# A nanobody against Pseudomonas acyl carrier protein, swap by swap

The target, acyl carrier protein from Pseudomonas: MDNVEERLNKVIAEQLGIEEADVITTANFETDLSADDLDITEIVISAERVFGITLDGDQVENVKTVNDLLVLVREKSPK

The starting nanobody (VHH): QVQLQESGGGLVQAGGSLRLSCAASGSISDFNLMGWYRQAPGKQREFVAISVEDRILYAGSVKGRFTISRDNAKNTVYLQMNSLEPEDTAVYYCNVKLNGQYYWGQGTQVTVSA

A model of the two together, with the target as the first chain:
């Protein structure tokens, strides 16, 4: 029984080197968290591993906010 | 330090193919991530293909047409580009990540004519 949001925030925080509390669901990766396209790609790949999911390149291209990724993770997660 | 050199770019007609190469100084088996990015005039850089460990990710616009691969013996990363379209025209960059740092090539121009 995983808290998906909490687990995703840990992934993001670890990749960006920030505190989990600073990962705000409405935050824009680029403008609010200072993540570039390389950071976002690595975050997505780390999330795929943590949640056992596979995201398509077009889905990745549309990830702008933490919530964008959270929705995808919830939709793709087993169970 | 890692040095990367791209080659294989050029002018090709729509529907054609090109194979880009990215030769690395040092063993590519040591890289955490290898990838291809592109930037067209007036646009932001976008990812094309990324290989990390056992995962390969393609941009939606190139999926099924482009293939990333590597040859560890030659320390070279490849991008096979098939069914090229004018919209694929861009400078293509390879990159790698080693020990937490990204290294970039200087880029190679790909021009696809109608």
């Amino acid at each position: 029984m995983d808290n998906v949001e909490e687990r995703l925030n840990k992934v993001i925080a670890e990749q960006l080197g920030i505190e989990e509390a600073d990962v705000i669901t409405t935050a824009n990766f680029e403008t609010d968290l200072s993540a570039d396209d390389l950071d976002i790609t690595e975050i997505v790949i780390s999330a795929e591993r943590v949640f056992g999911i596979t995201l398509d390149g077009d889905q990745v291209e549309n990830v702008k906010t933490v919530n964008d990724l959270l929705v995808l993770v919830r939709e793709k997660s087993p169970k | 330090q890692v040095q990367l050199q791209e080659s294989g770019g050029g002018l090709v007609q729509a529907g054609g193919s090109l194979r880009l190469s990215c030769a690395a100084s040092g063993s590519i088996s040591d890289f955490n991530l290898m990838g291809w990015y592109r930037q067209a005039p007036g646009k932001q850089r976008e990812f094309v293909a990324i290989s990390v460990e056992d995962r390969i990710l393609y941009a939606g616009s190139v999926k099924g047409r482009f293939t990333i691969s590597r040859d560890n013996a030659k320390n070279t990363v490849y991008l096979q580009m098939n069914s090229l379209e004018p919209e694929d025209t861009a400078v293509y960059y390879c990159n790698v990540k080693l020990n937490g740092q990204y290294y970039w090539g200087q880029g190679t121009q790909v021009t696809v004519s109608a």

The site is mostly helical. The target's hydrophobic Leu38, Val44, Ile45 and Val60 lie among charged residues, including Asp37, Glu42, Glu48 and Arg49. The nanobody meets them with its CDR loops and framework. Numbering runs sequentially along each chain, without an antibody scheme. Every structure and effect on binding described here comes from computation, not measurement.

## Mutant 1

The swap is tyrosine 102 to phenylalanine in CDR3, where tyrosine touches target Leu38 and hydrogen-bonds to Glu42. It is predicted to be damaging. No reliable pose emerges, but the missing hydroxyl suggests that the hydrogen bond matters.

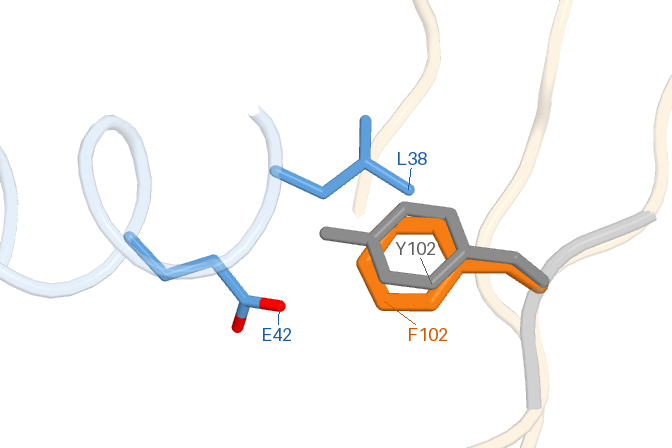
Tyrosine 102 (gray) to phenylalanine (orange), overlaid on the earlier pose, with target Leu38 and Glu42 (blue). Only one of the repeated predictions is pictured each time, with dashes for its possible hydrogen bonds; the description keeps to bonds found in a majority of the models.

## Mutant 2

In CDR2, arginine 55 to serine replaces a residue that salt-bridges to target Glu48 and hydrogen-bonds to the target's Leu55 backbone. The swap is predicted to be advantageous, and this mutant becomes the current lead. Serine rests against target Ile45 and Arg49. Binder Val52 gains Arg49, Leu57 trades Val60 for Val44, and framework contacts with Glu61 disappear. A shorter side chain may let CDR2 settle closer to the helix.

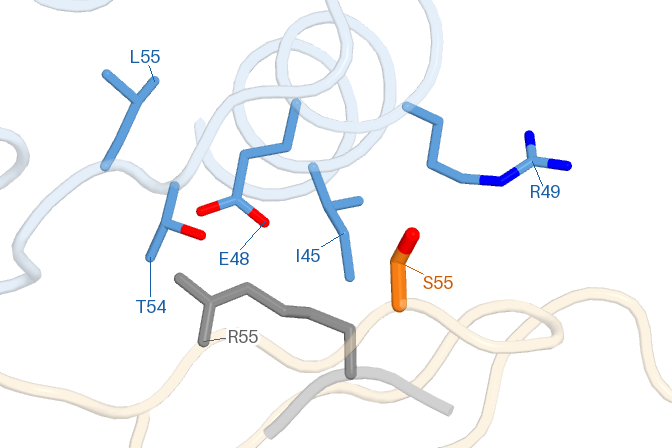
Arginine 55 to serine, with target Ile45, Glu48, Arg49 and Leu55.

## Mutant 3

This mutant combines serine 55 to proline, leucine 57 to tryptophan, tyrosine 58 to phenylalanine and tyrosine 102 to histidine. The outgoing CDR2 residues touch target Val44, Ile45 and Arg49 and graze Gly57, while Tyr102 meets Leu38 and Glu42. The set is predicted to be severely damaging. Its placement is uncertain, and no single swap can be blamed.

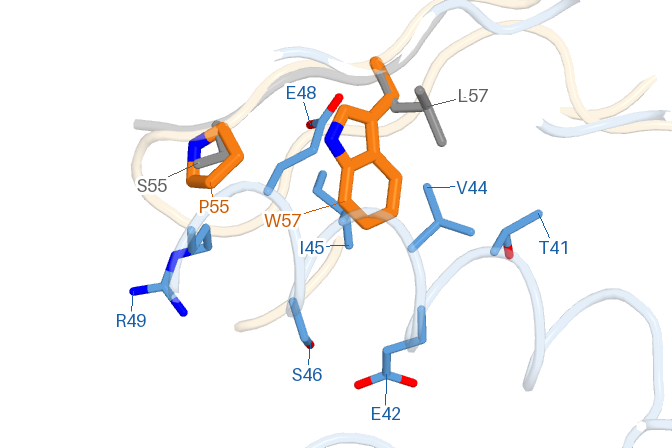
Leucine 57 to tryptophan and serine 55 to proline on the earlier pose, near target Val44, Ile45 and Arg49.

## Mutant 4

Leucine 57 to glycine removes the CDR2 side chain lying against target Val44. This is predicted to be highly damaging, and leaves no dependable pose. Lost hydrophobic contact and a looser backbone could both contribute.

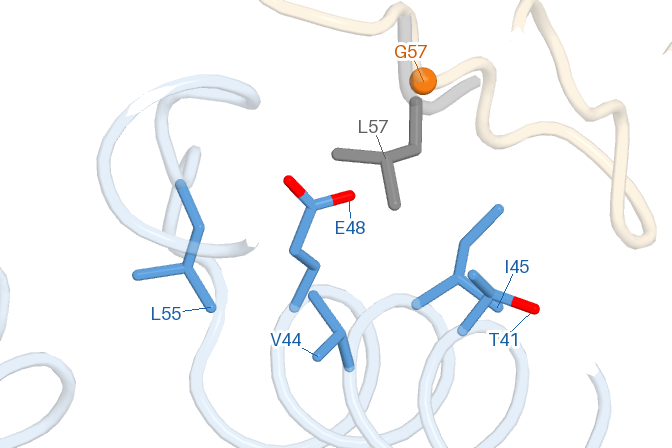
Leucine 57 to glycine on the earlier pose, near target Val44 and Ile45.

## Mutant 5

Tyrosine 102 to alanine removes the ring touching target Leu38 and the hydroxyl bonded to Glu42. The swap is predicted to be severely damaging. The pose is unresolved, but a methyl group probably reaches neither partner.

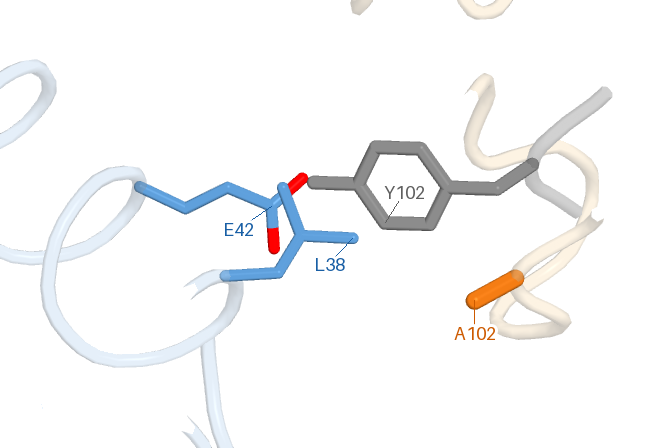
Tyrosine 102 to alanine, with target Leu38 and Glu42.

## Mutant 6

Serine 51 to leucine, serine 55 to tyrosine, alanine 59 to lysine and tyrosine 102 to leucine come together. Ser51 and Ala59 only brush the target, whereas Ser55 meets its Ile45 and Arg49, and Tyr102 its Leu38 and Glu42. The combination is predicted to be very damaging. Without a trustworthy pose, crowding at 55 and the lost hydrogen bond remain guesses.

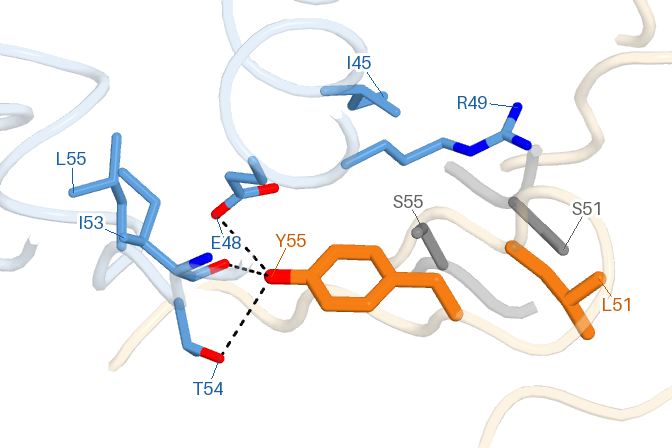
Serine 55 to tyrosine and serine 51 to leucine, near target Ile45, Glu48 and Arg49.

## Mutant 7

Tyrosine 102 to asparagine shortens the side chain contacting target Leu38 and Glu42. It is predicted to be damaging. Asparagine keeps Leu38 but loses the hydrogen bond, and binder Ile50 leaves target Thr41. Polarity without reach seems insufficient.

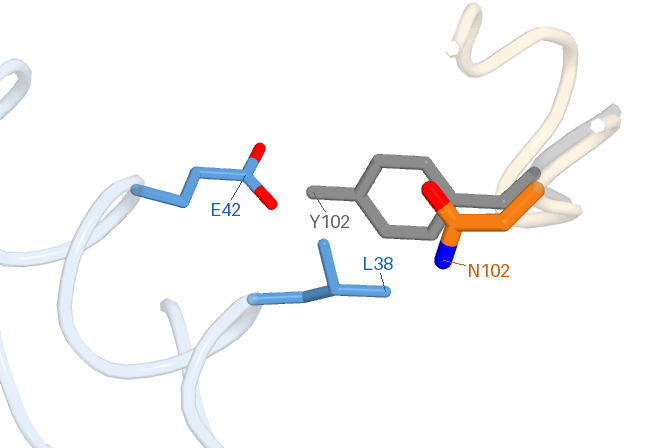
Tyrosine 102 to asparagine, with target Leu38 and Glu42.

## Mutant 8

CDR2 receives serine 51 to lysine, valine 52 to tryptophan, isoleucine 56 to alanine and leucine 57 to tyrosine. Val52 touches target Ile45 and Arg49, Leu57 touches Val44, and the others make marginal contact. Together the swaps are predicted to be severely damaging. No clear pose results; perhaps the two large rings cannot fit.

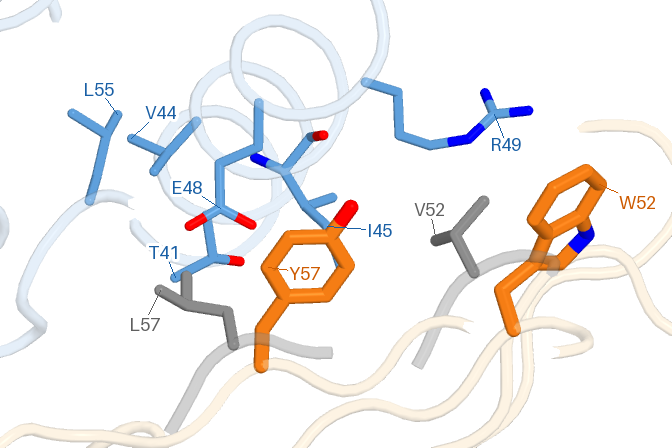
Leucine 57 to tyrosine and valine 52 to tryptophan on the earlier pose, near target Val44, Ile45 and Arg49.

## Mutant 9

Leucine 57 to methionine exchanges the branched side chain on target Val44 for an unbranched one. This is predicted to be highly damaging, with no convincing placement. Both are hydrophobic, so leucine's shape probably matters.

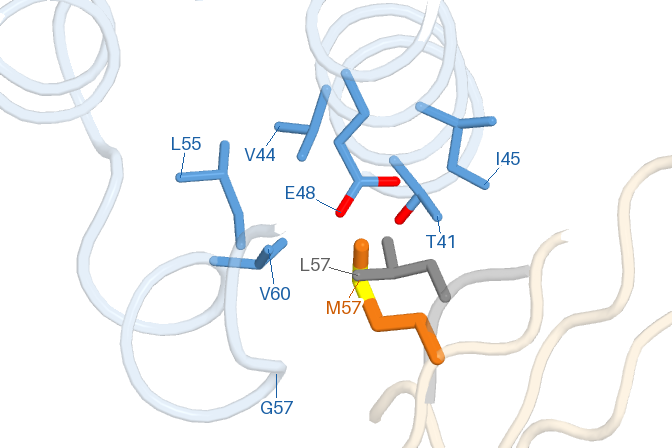
Leucine 57 to methionine, near target Val44 and Val60.

## Mutant 10

Valine 52 to leucine lengthens a CDR2 side chain touching target Ile45 and Arg49. Predicted to be advantageous, it joins Ser55 in the current lead. Leucine keeps both partners, and binder Ile50 now also reaches Ile45. The extra carbon plausibly tightens packing around that hydrophobic residue.

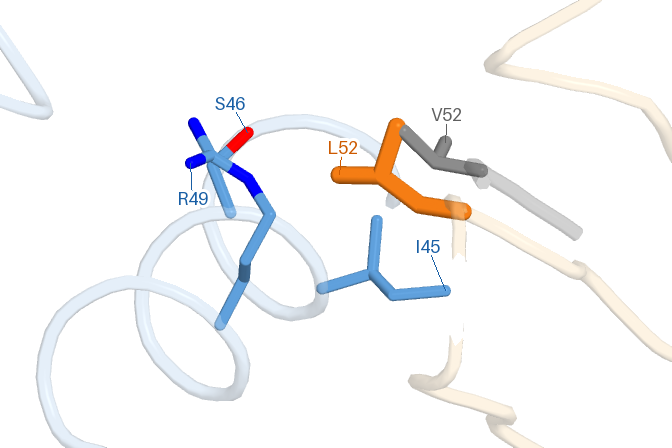
Valine 52 to leucine, with target Ile45, Ser46 and Arg49.

## Mutant 11

In CDR1, leucine 33 to phenylalanine changes a residue resting on target Glu42. The swap is predicted to be damaging. Yet the ring adds target Ile45, binder Phe47 gains Val60, and Tyr102 hydrogen-bonds to the Leu38 backbone. These contacts do not explain the result.

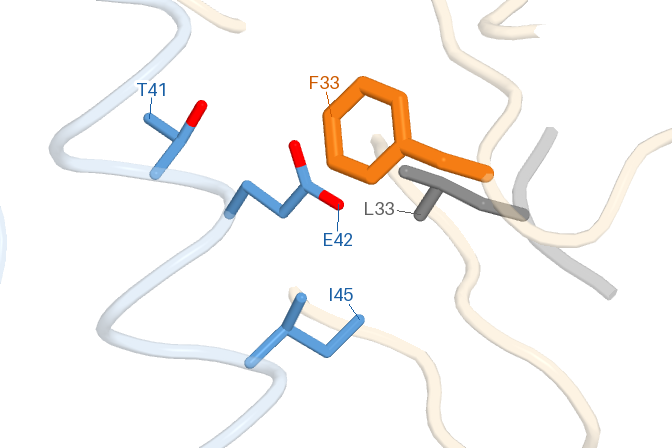
Leucine 33 to phenylalanine, with target Thr41, Glu42 and Ile45.

## Mutant 12

Leucine 57 to glutamine alters a side chain that now touches both target Val44 and Val60. It is predicted to be strongly damaging. The pose is uncertain, but a polar amide probably suits the two valines poorly.

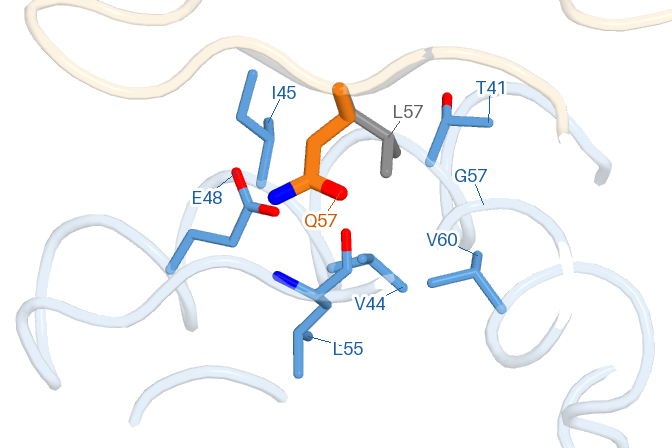
Leucine 57 to glutamine on the earlier pose, near target Val44 and Val60.

## Mutant 13

Isoleucine 56 to arginine changes a CDR2 residue that grazes target Ile45 and Glu48. The swap is predicted to be tolerated, with little change, and is not kept. Arginine also only skims them, apparently too peripheral to form a salt bridge.

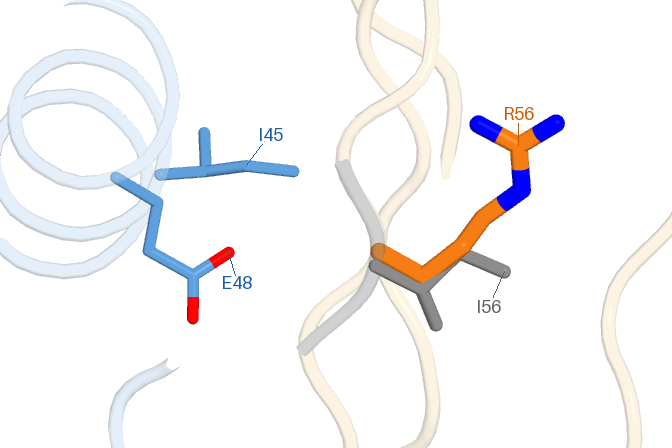
Isoleucine 56 to arginine, with target Ile45 and Glu48.

## Mutant 14

Isoleucine 28 to serine, leucine 33 to phenylalanine and methionine 34 to serine in CDR1 accompany tyrosine 102 to histidine. Ile28 and Met34 lack steady target contacts; Leu33 touches target Glu42, and Tyr102 meets Leu38 and Glu42. The set is predicted to be advantageous, and all four swaps enter the current lead.

Phe33 spans target Leu38, Glu42 and Ile45, while His102 preserves the Leu38 contact and Glu42 hydrogen bond. Binder Phe47 gains Val60 and Asn95 gains Leu38; neither new serine engages the target. Since Phe33 alone is unfavorable, its effect may depend on its neighbors, and no swap can take sole credit.

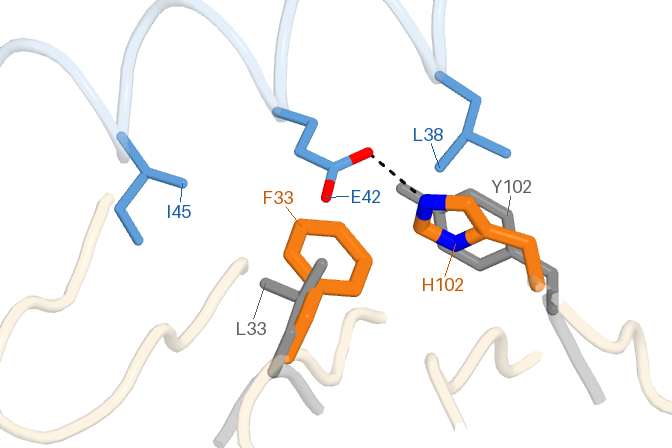
Leucine 33 to phenylalanine and tyrosine 102 to histidine, with target Leu38, Glu42 and Ile45.

## Mutant 15

The swaps are isoleucine 50 to valine, serine 51 to phenylalanine, serine 55 to lysine and leucine 57 to threonine. Between them, the old CDR2 residues cover target Thr41, Val44, Ile45 and Val60. The mutant is predicted to be severely damaging and cannot be placed reliably. Losing Leu57 may be enough, given the single swaps there.

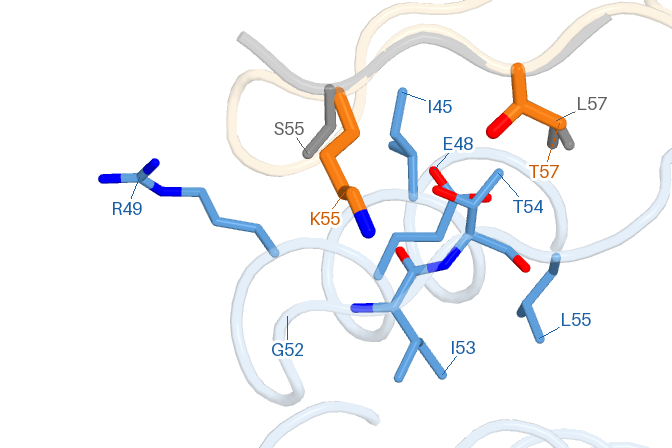
Leucine 57 to threonine and serine 55 to lysine on the earlier pose, near target Ile45, Glu48 and Arg49.

## Mutant 16

Here isoleucine 50 to methionine joins glutamate 53 to arginine, alanine 59 to serine and asparagine 95 to serine. On the target, Ile50 touches Thr41 and Ile45, Glu53 meets Arg49, Ala59 brushes Glu61 and Asn95 contacts Leu38. This is predicted to be very damaging. No dependable pose shows why, though Arg53 might repel target Arg49.

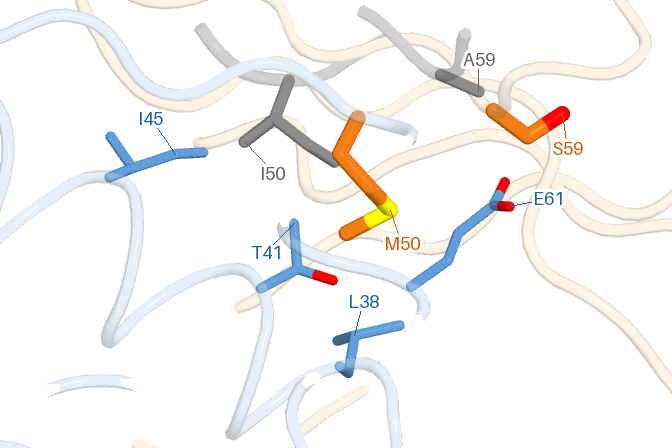
Isoleucine 50 to methionine and alanine 59 to serine, near target Thr41, Ile45 and Glu61.

## Mutant 17

Isoleucine 50 to methionine now comes alone, at the CDR2 contact with target Thr41 and Ile45. It is predicted to be highly damaging. Methionine keeps both partners, but binder Phe33 loses Leu38 and Ile45, and Phe47 loses Val60. Although Ser55 gains contacts with target Arg49, the longer chain seems to disrupt nearby hydrophobic packing.

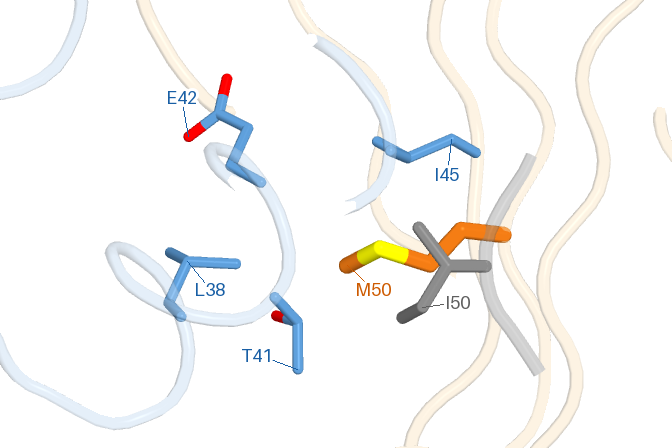
Isoleucine 50 to methionine, near target Leu38, Thr41 and Ile45.

## Mutant 18

Two reversions, phenylalanine 33 to leucine and serine 55 to arginine, accompany glutamate 53 to aspartate and isoleucine 56 to threonine. The outgoing residues touch target Leu38, Glu42, Ile45 and Arg49 and graze Glu48. The set is predicted to be severely damaging. Asp53 and Arg55 form salt bridges to target Arg49 and Glu48, but binder positions 33, 50 and 55 all lose Ile45, and Phe47 loses Thr41 and Val60. The charge pairs apparently cannot repay the lost packing.

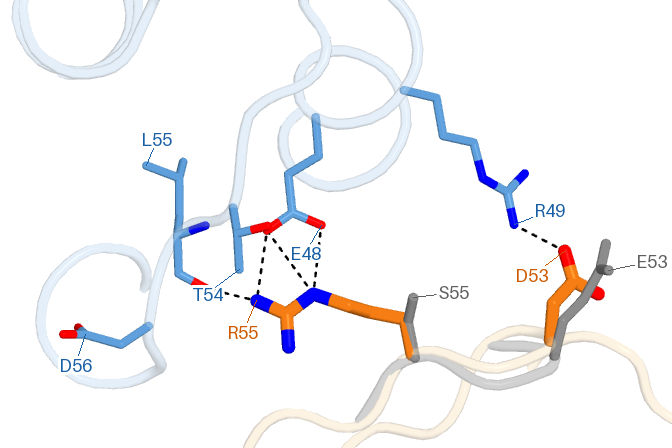
Serine 55 to arginine and glutamate 53 to aspartate, near target Glu48 and Arg49, with the old binder overlaid on the new pose.

## Mutant 19

Asparagine 99 to serine changes a CDR3 residue with no lasting target contact. It is predicted to be tolerated, essentially neutral, and the current lead stands. Serine makes no steady contact either, which probably explains why.

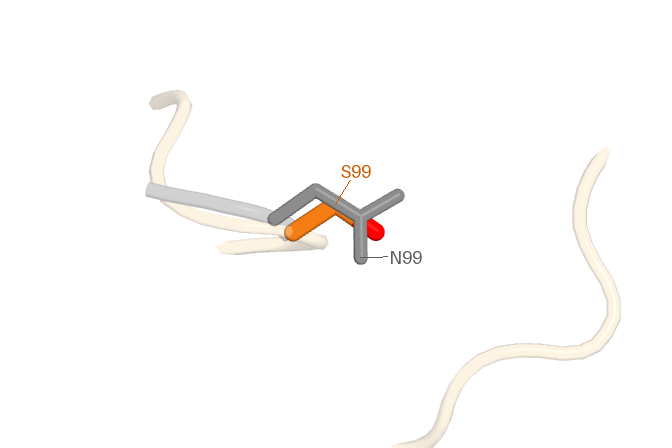
Asparagine 99 to serine, with no target residue close enough to show.

## What this target wants

The best design is mutant 14, which carries Ser28, Phe33, Ser34, Leu52, Ser55 and His102. Its interface is confidently modelled, and it is predicted to bind far better than the start.

Its sequence: QVQLQESGGGLVQAGGSLRLSCAASGSSSDFNFSGWYRQAPGKQREFVAISLEDSILYAGSVKGRFTISRDNAKNTVYLQMNSLEPEDTAVYYCNVKLNGQHYWGQGTQVTVSA

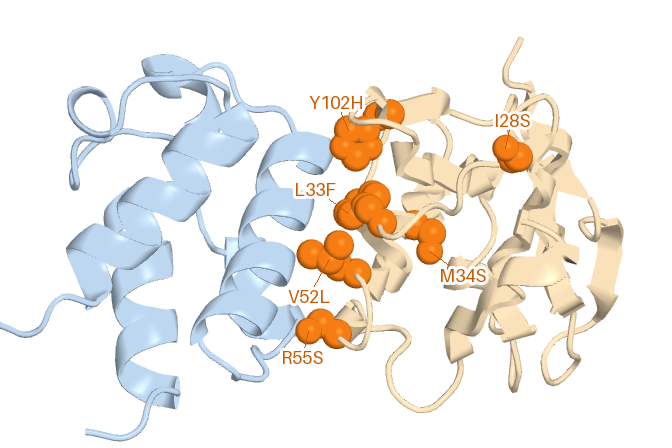
The final complex, with the target pale blue, the binder pale orange and the changed side chains as orange spheres.

The predictions favor closely fitted hydrophobic side chains in CDR2: Ile50 and Leu52 around target Ile45, and Leu57 against Val44 and Val60, with a small serine at binder position 55. At 102 they favor a ring that touches target Leu38 and hydrogen-bonds to Glu42, as tyrosine and histidine do. Phe33 is favored only alongside its companion swaps.

Unvaried binder residues complete the modelled interface. Tyr37 and Trp104 cover target Leu38, Phe47 covers Thr41 and Val60, and Arg45 and Lys97 pair with Asp37 and Glu42.

The predictions argue against replacing Leu57, putting methionine at 50, dropping the hydrogen bond at 102, or trading packing around target Ile45 for extra salt bridges.